# Swapping interface residues in an antibody against a bacterial nucleotidyltransferase

The target was a predicted bacterial nucleotidyltransferase, possibly a single domain of it.

Target sequence: MNHGLSEKTVEEIKGIFREHAEIDQAILYGSRAKGSYDAGSDIDIALVGNSLSLKDLLQIRIEIESLNLPYTVDLVLYHNIQSQDLIDHMNRVGRVIYDRDSRVK

Starting antibody Fv: VH: QVQLEQSGAEVKKPGSSVKVSCKASGPNFSRYLISWVRQAPGQGLEWMGRIFPMFGTTNYAQKFQGRVTFTADKSTATSYMELRSLKSEDTAVYYCARKDVMSFQIGMDVWGLGTTVTVSS VL: DIVMTQSPLSLPVIPGEPASISCRSSQSLLSKNGKNFLDWYLQKPGQSPQLLIYLASNRASGVPDRFSGSGSGTDFTLTISRVEAEDVGVYYCLQRFQTPAYTFGGGTKLEIK

Predicted starting complex, target first:
Amino acid sequence: MNHGLSEKTVEEIKGIFREHAEIDQAILYGSRAKGSYDAGSDIDIALVGNSLSLKDLLQIRIEIESLNLPYTVDLVLYHNIQSQDLIDHMNRVGRVIYDRDSRVK
Amino acid sequence: QVQLEQSGAEVKKPGSSVKVSCKASGPNFSRYLISWVRQAPGQGLEWMGRIFPMFGTTNYAQKFQGRVTFTADKSTATSYMELRSLKSEDTAVYYCARKDVMSFQIGMDVWGLGTTVTVSS
Amino acid sequence: DIVMTQSPLSLPVIPGEPASISCRSSQSLLSKNGKNFLDWYLQKPGQSPQLLIYLASNRASGVPDRFSGSGSGTDFTLTISRVEAEDVGVYYCLQRFQTPAYTFGGGTKLEIK
């Protein structure tokens, strides 16, 4: 499914994730994961990593903002999600865009 | 309360394959990272890799790459480890262990009882 | 792969006395965010391993406070302030910093004198 983001944009975001050993995986969800996006749609990412703190999340947000992307990147911690509807959505349409354990660079 | 129930002991000949199951009781299987760890007789623990059943994504320790396959069936809350081309040095107890990505507990906090695999001619 | 070296290999103790187990890694386990990706496990005789300590110093649920972890970077210590008979078994450290090759230490067998 096409998420509508350039390879350069995805690699810039992944470059930030690689610097944080606390991130096990990053899951794209929301309209871009479904293919129902428009040009102004947010980039919704859930970070998987039990050792991730709110402080870590805020630091990662700051680093992503410094990329000056033409999108809003919304980050959540997977282990903080309270909504079963959101978990079910990720199970249906979520796409793993970063996996720390992957051998592929 | 989560428990991991593993399949029973197996005796195998060199060159064959073994498939060990690991069934989770209780809810939320899709959010577990299931690791496989083995222990040869009188030896220490050896990490083999893991699977994230929600997405079917796997990671294998380099030593086992090409010989091991992890799978999961979300409908039965069961994960599987298949080790192929067995050798006598693969004789070990094989454990599954989970890390719940939603839990405060970081690390493998629930373990199966182990499955003994004996490889002998 | 990161090599994990434990010492001693065997540790006889008298009940009620303290014990210390060392774990050293061939590379730093300290993340940029100040976390040490080192866990401790206990395998009691005839049992599966159980998690004791995660991220170098945090006790897992249900672990008595006589167990503590310390250290950073490449040098880590598990301390039992007063050993009890139920503490016998083999203690393992695990590094989770380098993927995909998480590695255990070789183990330290704690026994009652």

The site ran from an acidic patch (Glu19, Glu22, Asp56), across strands bearing Gln25, Ile27 and Val96, to a helical surface around Tyr78, with the Asn50 and Asp101 loops alongside. Antibody residues are marked heavy or light and numbered sequentially along each chain; unmarked residues belong to the target.

All structures and binding changes were computed, and none was confirmed by measurement. Each variant was compared with the template, the best design up to that point.

## Variant 1

Predicted affinity fell sharply after heavy p.Lys99Leu and light p.Ser31Thr/p.Tyr102Trp. In the template, heavy Lys99 formed a salt bridge with Asp24, light Ser31 hydrogen-bonded to Glu22, and light Tyr102 grazed Arg100 and Asp101. The variant could not be placed reliably, so no single swap could be blamed.

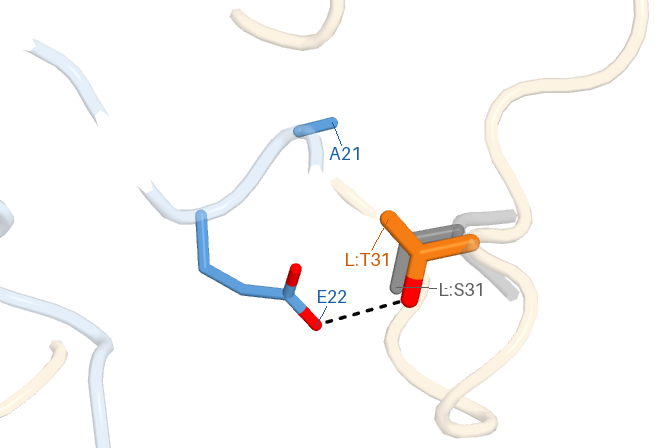
Light p.Ser31Thr beside Ala21 and Glu22, with the old side chain gray, the new one orange and target residues blue. In every panel, a dashed line is a polar contact in that particular model; a bond that most other predictions lack is treated as absent in the text.

## Variant 2

The model suggested that heavy p.Met102Ser with light p.Phe37Lys greatly hindered recognition. Heavy Met102 had rested against Tyr78 and His79, and light Phe37 against Ala21 and Glu22. No dependable complex emerged, perhaps because both swaps gave up nonpolar packing surface.

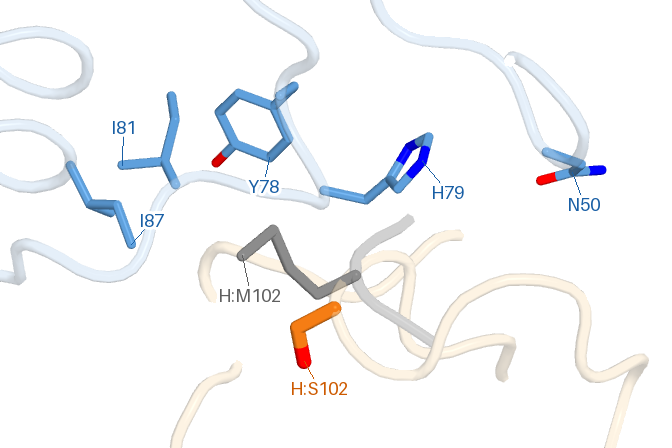
Heavy p.Met102Ser near Tyr78 and His79.

## Variant 3

Heavy p.Leu33Thr/p.Val101Trp with light p.Thr99Lys was predicted to bind far less well than the template. Heavy Leu33 had only brushed Asp24, but heavy Val101 had fitted against Val48 and Tyr78, and light Thr99 against Arg100 and Asp101. Larger side chains may have crowded these sites, although the binding geometry was unresolved.

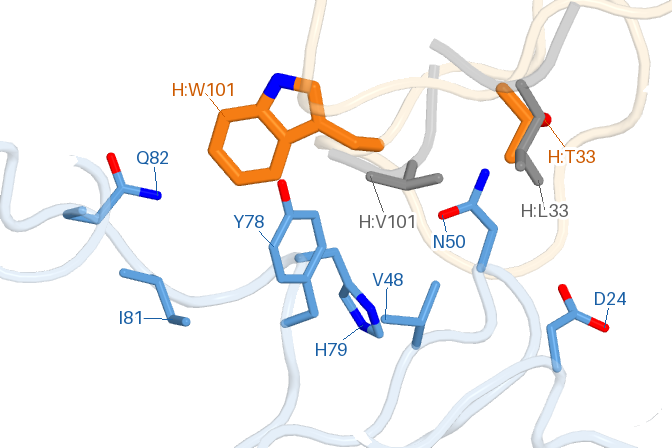
Heavy p.Leu33Thr/p.Val101Trp near Asp24, Val48 and Tyr78.

## Variant 4

When introduced together, heavy p.Ser103Gly and light p.Phe37Asn severely impaired modelled binding, leaving no trustworthy orientation. Glycine could have loosened the loop where the heavy Ser103 backbone bonded to Asn50, while asparagine removed the ring covering Ala21 and Glu22.

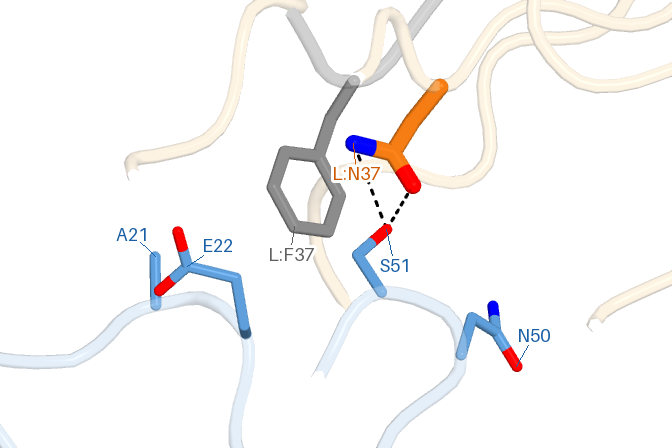
Light p.Phe37Asn near Ala21 and Glu22.

## Variant 5

Predicted affinity rose greatly after heavy p.Ser30Gly/p.Lys99Val/p.Ile106Ser, which became the template. Heavy position 30 made no steady contact before or after. Heavy Val99 gave up the Asp24 salt bridge and only grazed Asn50, while heavy Ser106 kept isoleucine's contact with Asn50 but not Ser51. Elsewhere, heavy Thr57 gained packing against Val96.

These contacts hardly explained the gain. Smaller side chains may have let the third heavy loop settle more comfortably.

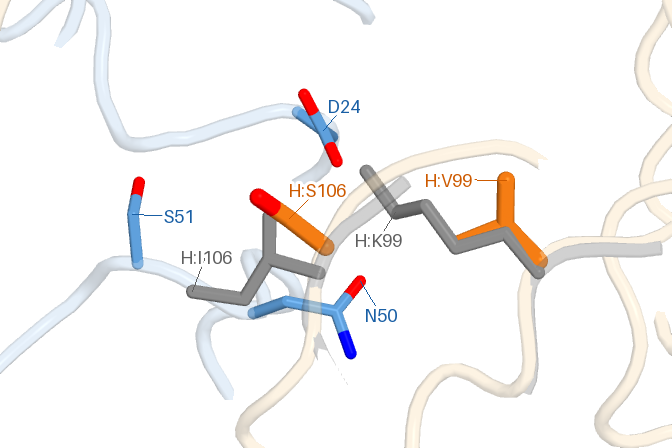
Heavy p.Lys99Val/p.Ile106Ser near Asp24, Asn50 and Ser51.

## Variant 6

Light p.Asn33Trp/p.Phe97Glu was predicted to weaken recognition drastically. Light Asn33 had hydrogen-bonded to His20 and Glu22, and light Phe97 had covered Ala21. The complex was uncertain, but a bulky ring in a polar niche and an acid replacing nonpolar packing were both plausible liabilities.

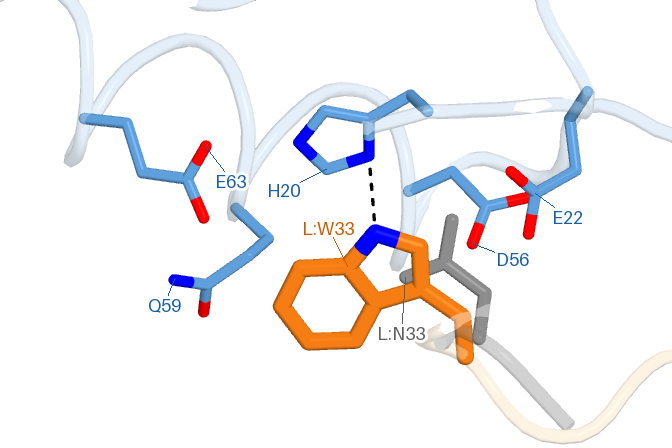
Light p.Asn33Trp near His20, Glu22 and Asp56.

## Variant 7

The calculation placed heavy p.Gly30Tyr with light p.Lys35Arg above the template, and both swaps were kept. Heavy Tyr30 reached Ile87, which glycine had not contacted. Light Arg35 preserved lysine's salt bridges to Glu22 and Asp56 and its bond to the Ser51 backbone. Heavy Met54 gained Met90, while light Asn33 lost Asp56. Broader hydrophobic coverage may have helped, though neither swap was tested alone.

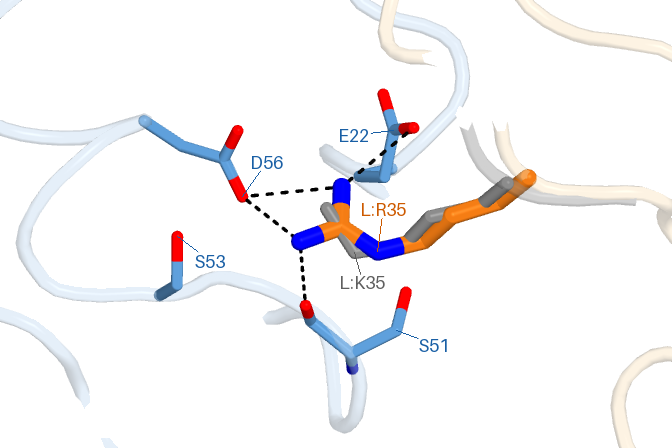
Light p.Lys35Arg among Glu22, Ser51 and Asp56.

## Variant 8

Introducing heavy p.Arg50His/p.Val99Ser/p.Met102Ile strongly impaired predicted binding, and no reliable arrangement was found. Heavy Arg50 had paired with Asp99 and Asp101, a role that shorter, mostly neutral histidine fills poorly. The swaps also altered the light touch of heavy Val99 on Asn50 and the packing of heavy Met102 against Tyr78 and His79.

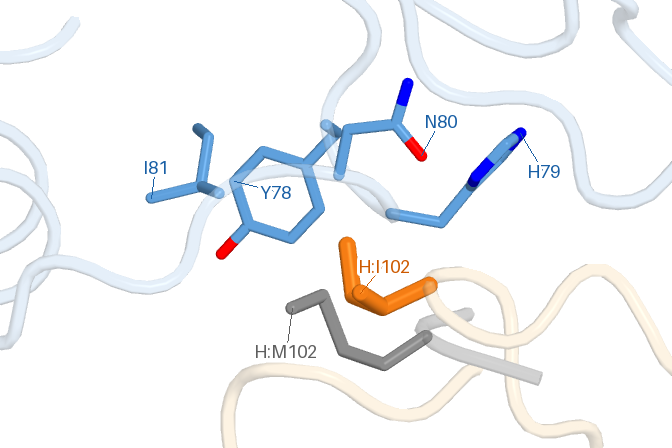
Heavy p.Met102Ile near Tyr78 and His79, overlaid on the template's pose.

## Variant 9

Expected affinity dropped steeply after heavy p.Met102Asn/p.Ser103Asn. The replaced residues had packed against Tyr78 and His79 and bonded through the backbone to Asn50, respectively. The variant's position was unresolved; a short polar amide probably substituted poorly for methionine against the rings.

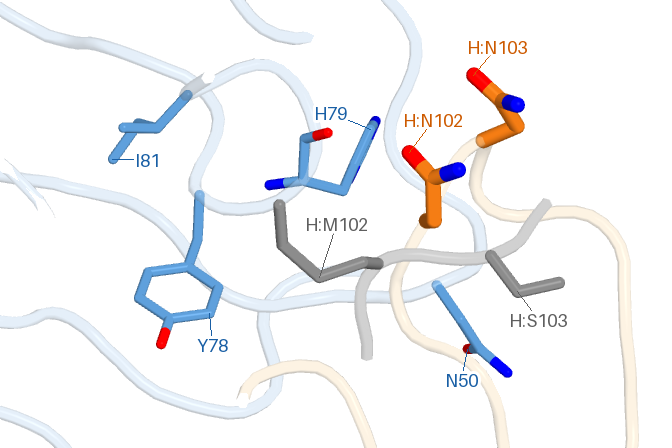
Heavy p.Met102Asn/p.Ser103Asn near Asn50, Tyr78 and His79.

## Variant 10

The model indicated that heavy p.Ser106Asp with light p.Phe37Tyr badly hindered recognition. Heavy Asp106 still met Asn50, and light Tyr37 retained its packing while adding hydrogen bonds to Ser51 and the Glu22 backbone. However, light Phe97 lost Ala21. The cost of burying new polar groups may have outweighed the added bonds.

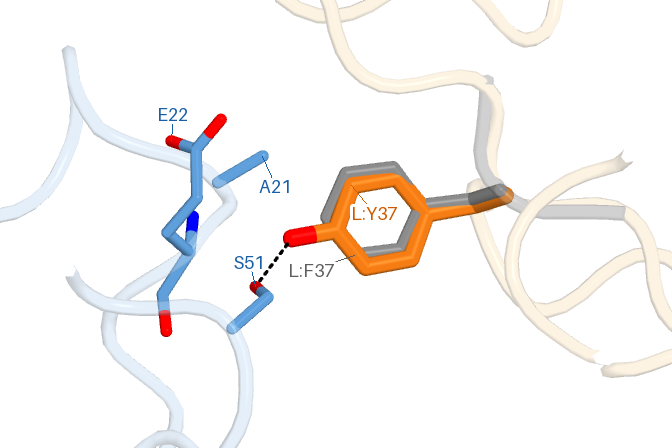
Light p.Phe37Tyr beside Ala21, Glu22 and Ser51.

## Variant 11

Heavy p.Asp100Thr/p.Met102Tyr with light p.Pro100Glu fell far below the template in predicted binding. The swaps affected a backbone bond to Asn50, packing against Tyr78 and His79, and a proline contact with Arg103, respectively. Without a credible complex, the cause remained unclear.

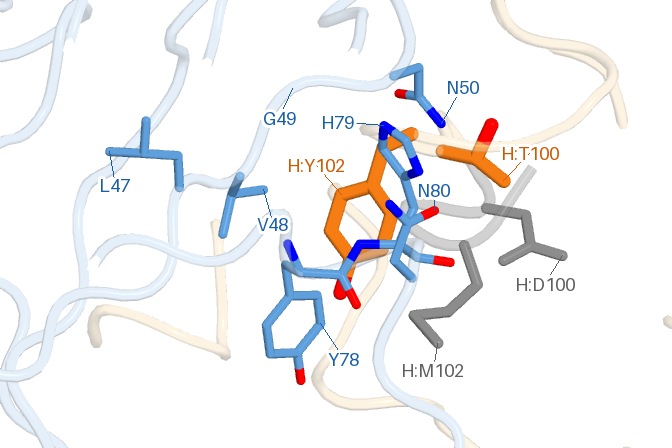
Heavy p.Asp100Thr/p.Met102Tyr near Asn50 and Tyr78, overlaid on the template's pose.

## Variant 12

Once introduced, heavy p.Phe52Ile/p.Ser103Arg greatly weakened modelled binding. Yet heavy Ile52 still touched Gln25, heavy Arg103 kept the backbone bond to Asn50, and heavy Phe104 gained His79. The contacts did not account for the decline.

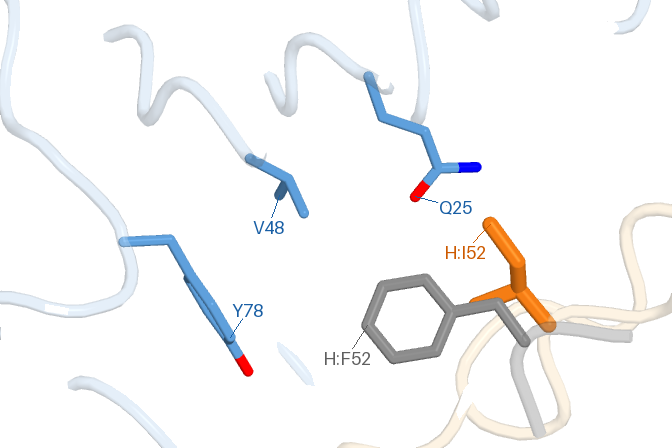
Heavy p.Phe52Ile near Gln25, Val48 and Tyr78.

## Variant 13

Predicted affinity was much reduced after heavy p.Met102Phe and light p.Lys32His/p.Asn33Lys. Heavy Phe102 maintained packing against Tyr78 and His79. Light His32 traded the Glu19 salt bridge for a hydrogen bond to its backbone, and light Lys33 gained a bridge to Asp56 but lost the bonds to His20 and Glu22. The new charge pair apparently did not repay these losses.

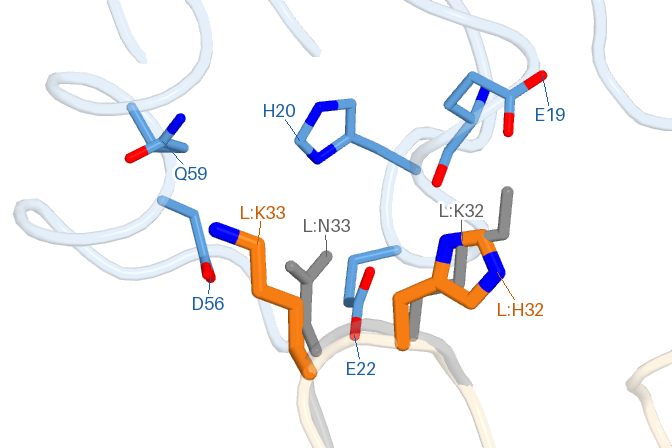
Light p.Lys32His/p.Asn33Lys near Glu19, His20, Glu22 and Asp56.

## Variant 14

The model suggested that heavy p.Asn59Thr/p.Met102Phe enhanced recognition, and this became the template. Heavy Thr59 kept the hydrogen bond to Asp101, and heavy Phe102 kept Tyr78 and His79. Heavy Phe52 and Phe55 also closed onto Tyr78, although some contacts disappeared, including the heavy Arg50 bridge to Asp99.

An aromatic cluster may have driven the gain. Because variant 13 also carried heavy Phe102, its light-chain swaps became the likelier cause of that decline.

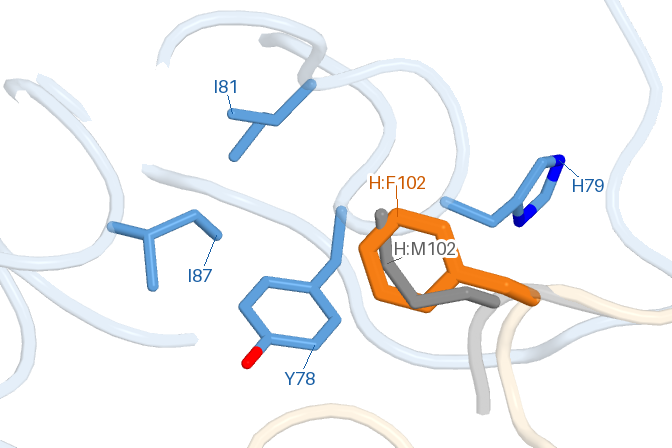
Heavy p.Met102Phe beside Tyr78 and His79.

## Variant 15

The calculation ranked heavy p.Phe102His/p.Phe104Asp below the template. Heavy His102 held Tyr78 and touched Ile87 instead of His79, while heavy position 104 still only brushed Asn50. Heavy Phe52 lost Tyr78, suggesting that the more polar residues loosened the aromatic cluster.

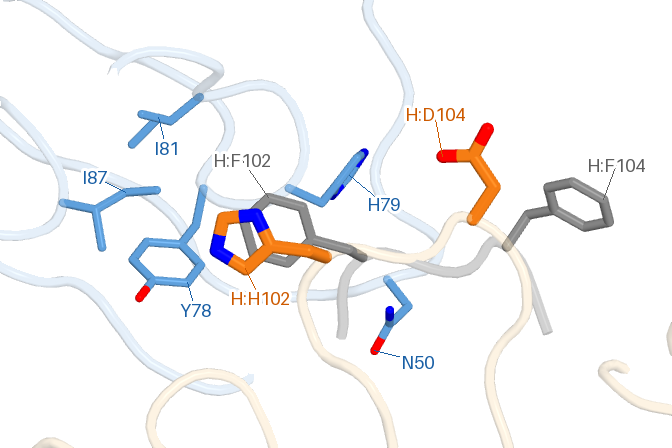
Heavy p.Phe102His/p.Phe104Asp near Asn50, Tyr78, His79 and Ile87.

## Variant 16

Introducing heavy p.Phe52Leu/p.Phe102His with light p.Lys32Arg sharply impaired predicted binding. Heavy Leu52 lost Val48 and Tyr78 and merely grazed Gln25, and heavy Phe55 also left Tyr78. Heavy His102 kept its partners, and light Arg32 bridged Glu63 as well as Glu19. The extra salt bridge seemingly could not offset the poorer packing.

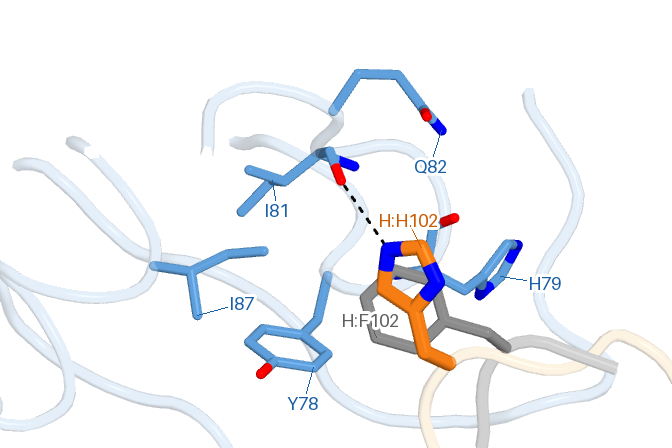
Heavy p.Phe102His near Tyr78 and His79.

## Variant 17

Expected affinity was far lower after heavy p.Tyr30Asp and light p.Phe97Ile/p.Thr99Ala. Heavy Asp30 lost the Ile87 packing and the backbone bond to Tyr78, scarcely reaching Asn91. Light Ile97 kept its backbone bond to Arg100 but lost Ala21, whereas light Ala99 still touched Arg100 and Asp101. Removing two rings probably left too much surface uncovered.

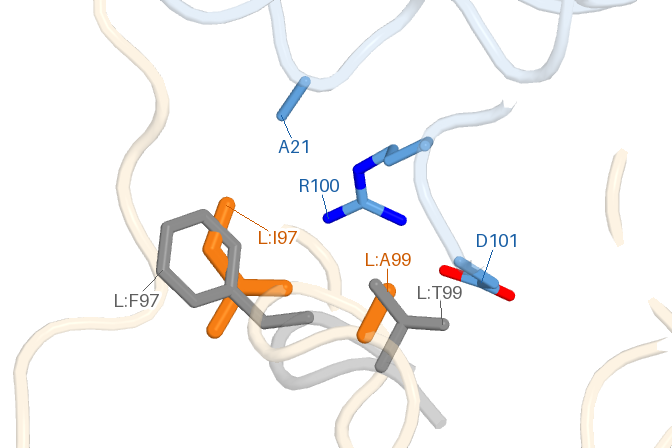
Light p.Phe97Ile/p.Thr99Ala near Ala21, Arg100 and Asp101.

## Variant 18

Heavy p.Phe29Leu/p.Thr57Asn with light p.Ser31Gly was predicted to hinder recognition greatly. Heavy Leu29 lost Asn91, and light Gly31 lacked the hydroxyl that had bonded to Glu22. Heavy Asn57 added a hydrogen bond to Asp99 but no longer packed against Gln25, and heavy Thr59 lost its bond to Asp101. These scattered losses may have added up.

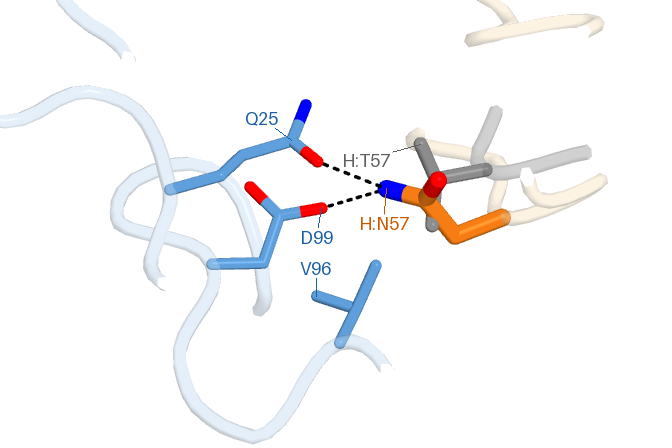
Heavy p.Thr57Asn near Gln25, Val96 and Asp99.

## What the predictions favor

Variant 14 was the best design, with a confidently modelled interface and far better predicted binding than the start. It carried heavy p.Ser30Tyr/p.Asn59Thr/p.Lys99Val/p.Met102Phe/p.Ile106Ser and light p.Lys35Arg.

Final sequence: VH: QVQLEQSGAEVKKPGSSVKVSCKASGPNFYRYLISWVRQAPGQGLEWMGRIFPMFGTTTYAQKFQGRVTFTADKSTATSYMELRSLKSEDTAVYYCARVDVFSFQSGMDVWGLGTTVTVSS VL: DIVMTQSPLSLPVIPGEPASISCRSSQSLLSKNGRNFLDWYLQKPGQSPQLLIYLASNRASGVPDRFSGSGSGTDFTLTISRVEAEDVGVYYCLQRFQTPAYTFGGGTKLEIK

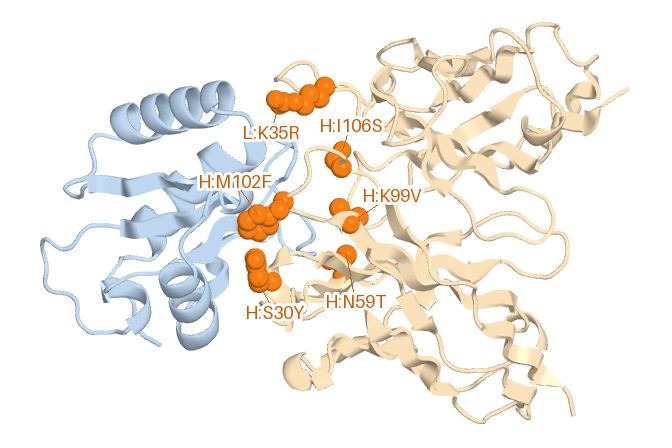
The final complex, with the target pale blue, the antibody pale orange and changed side chains as orange spheres.

Because swaps always came in groups, each individual preference is an inference. Around Tyr78, Ile87 and Met90, the predictions favored hydrophobic coverage: tyrosine at heavy 30, phenylalanines at heavy 52, 55 and 102, heavy Met54 and a compact heavy Val101. Beside Asn50, they favored backbone hydrogen bonds from the third heavy loop, with modest side chains at heavy 99, 103 and 106.

The acidic patch was best served by positive charges at light 32 and 35 and small hydrogen-bonding residues at light 31 and 33, with phenylalanines at light 37 and 97 covering Ala21. Heavy Arg50 paired with Asp24 and Asp101, while heavy Thr57 and Thr59 bonded to Gln25 and Asp101, respectively.

The models argued against replacing the packing phenylalanines or heavy Tyr30, introducing acids, and forcing bulky residues into small sites. Extra hydrogen bonds or salt bridges did not rescue predicted binding when existing packing or polar contacts were sacrificed.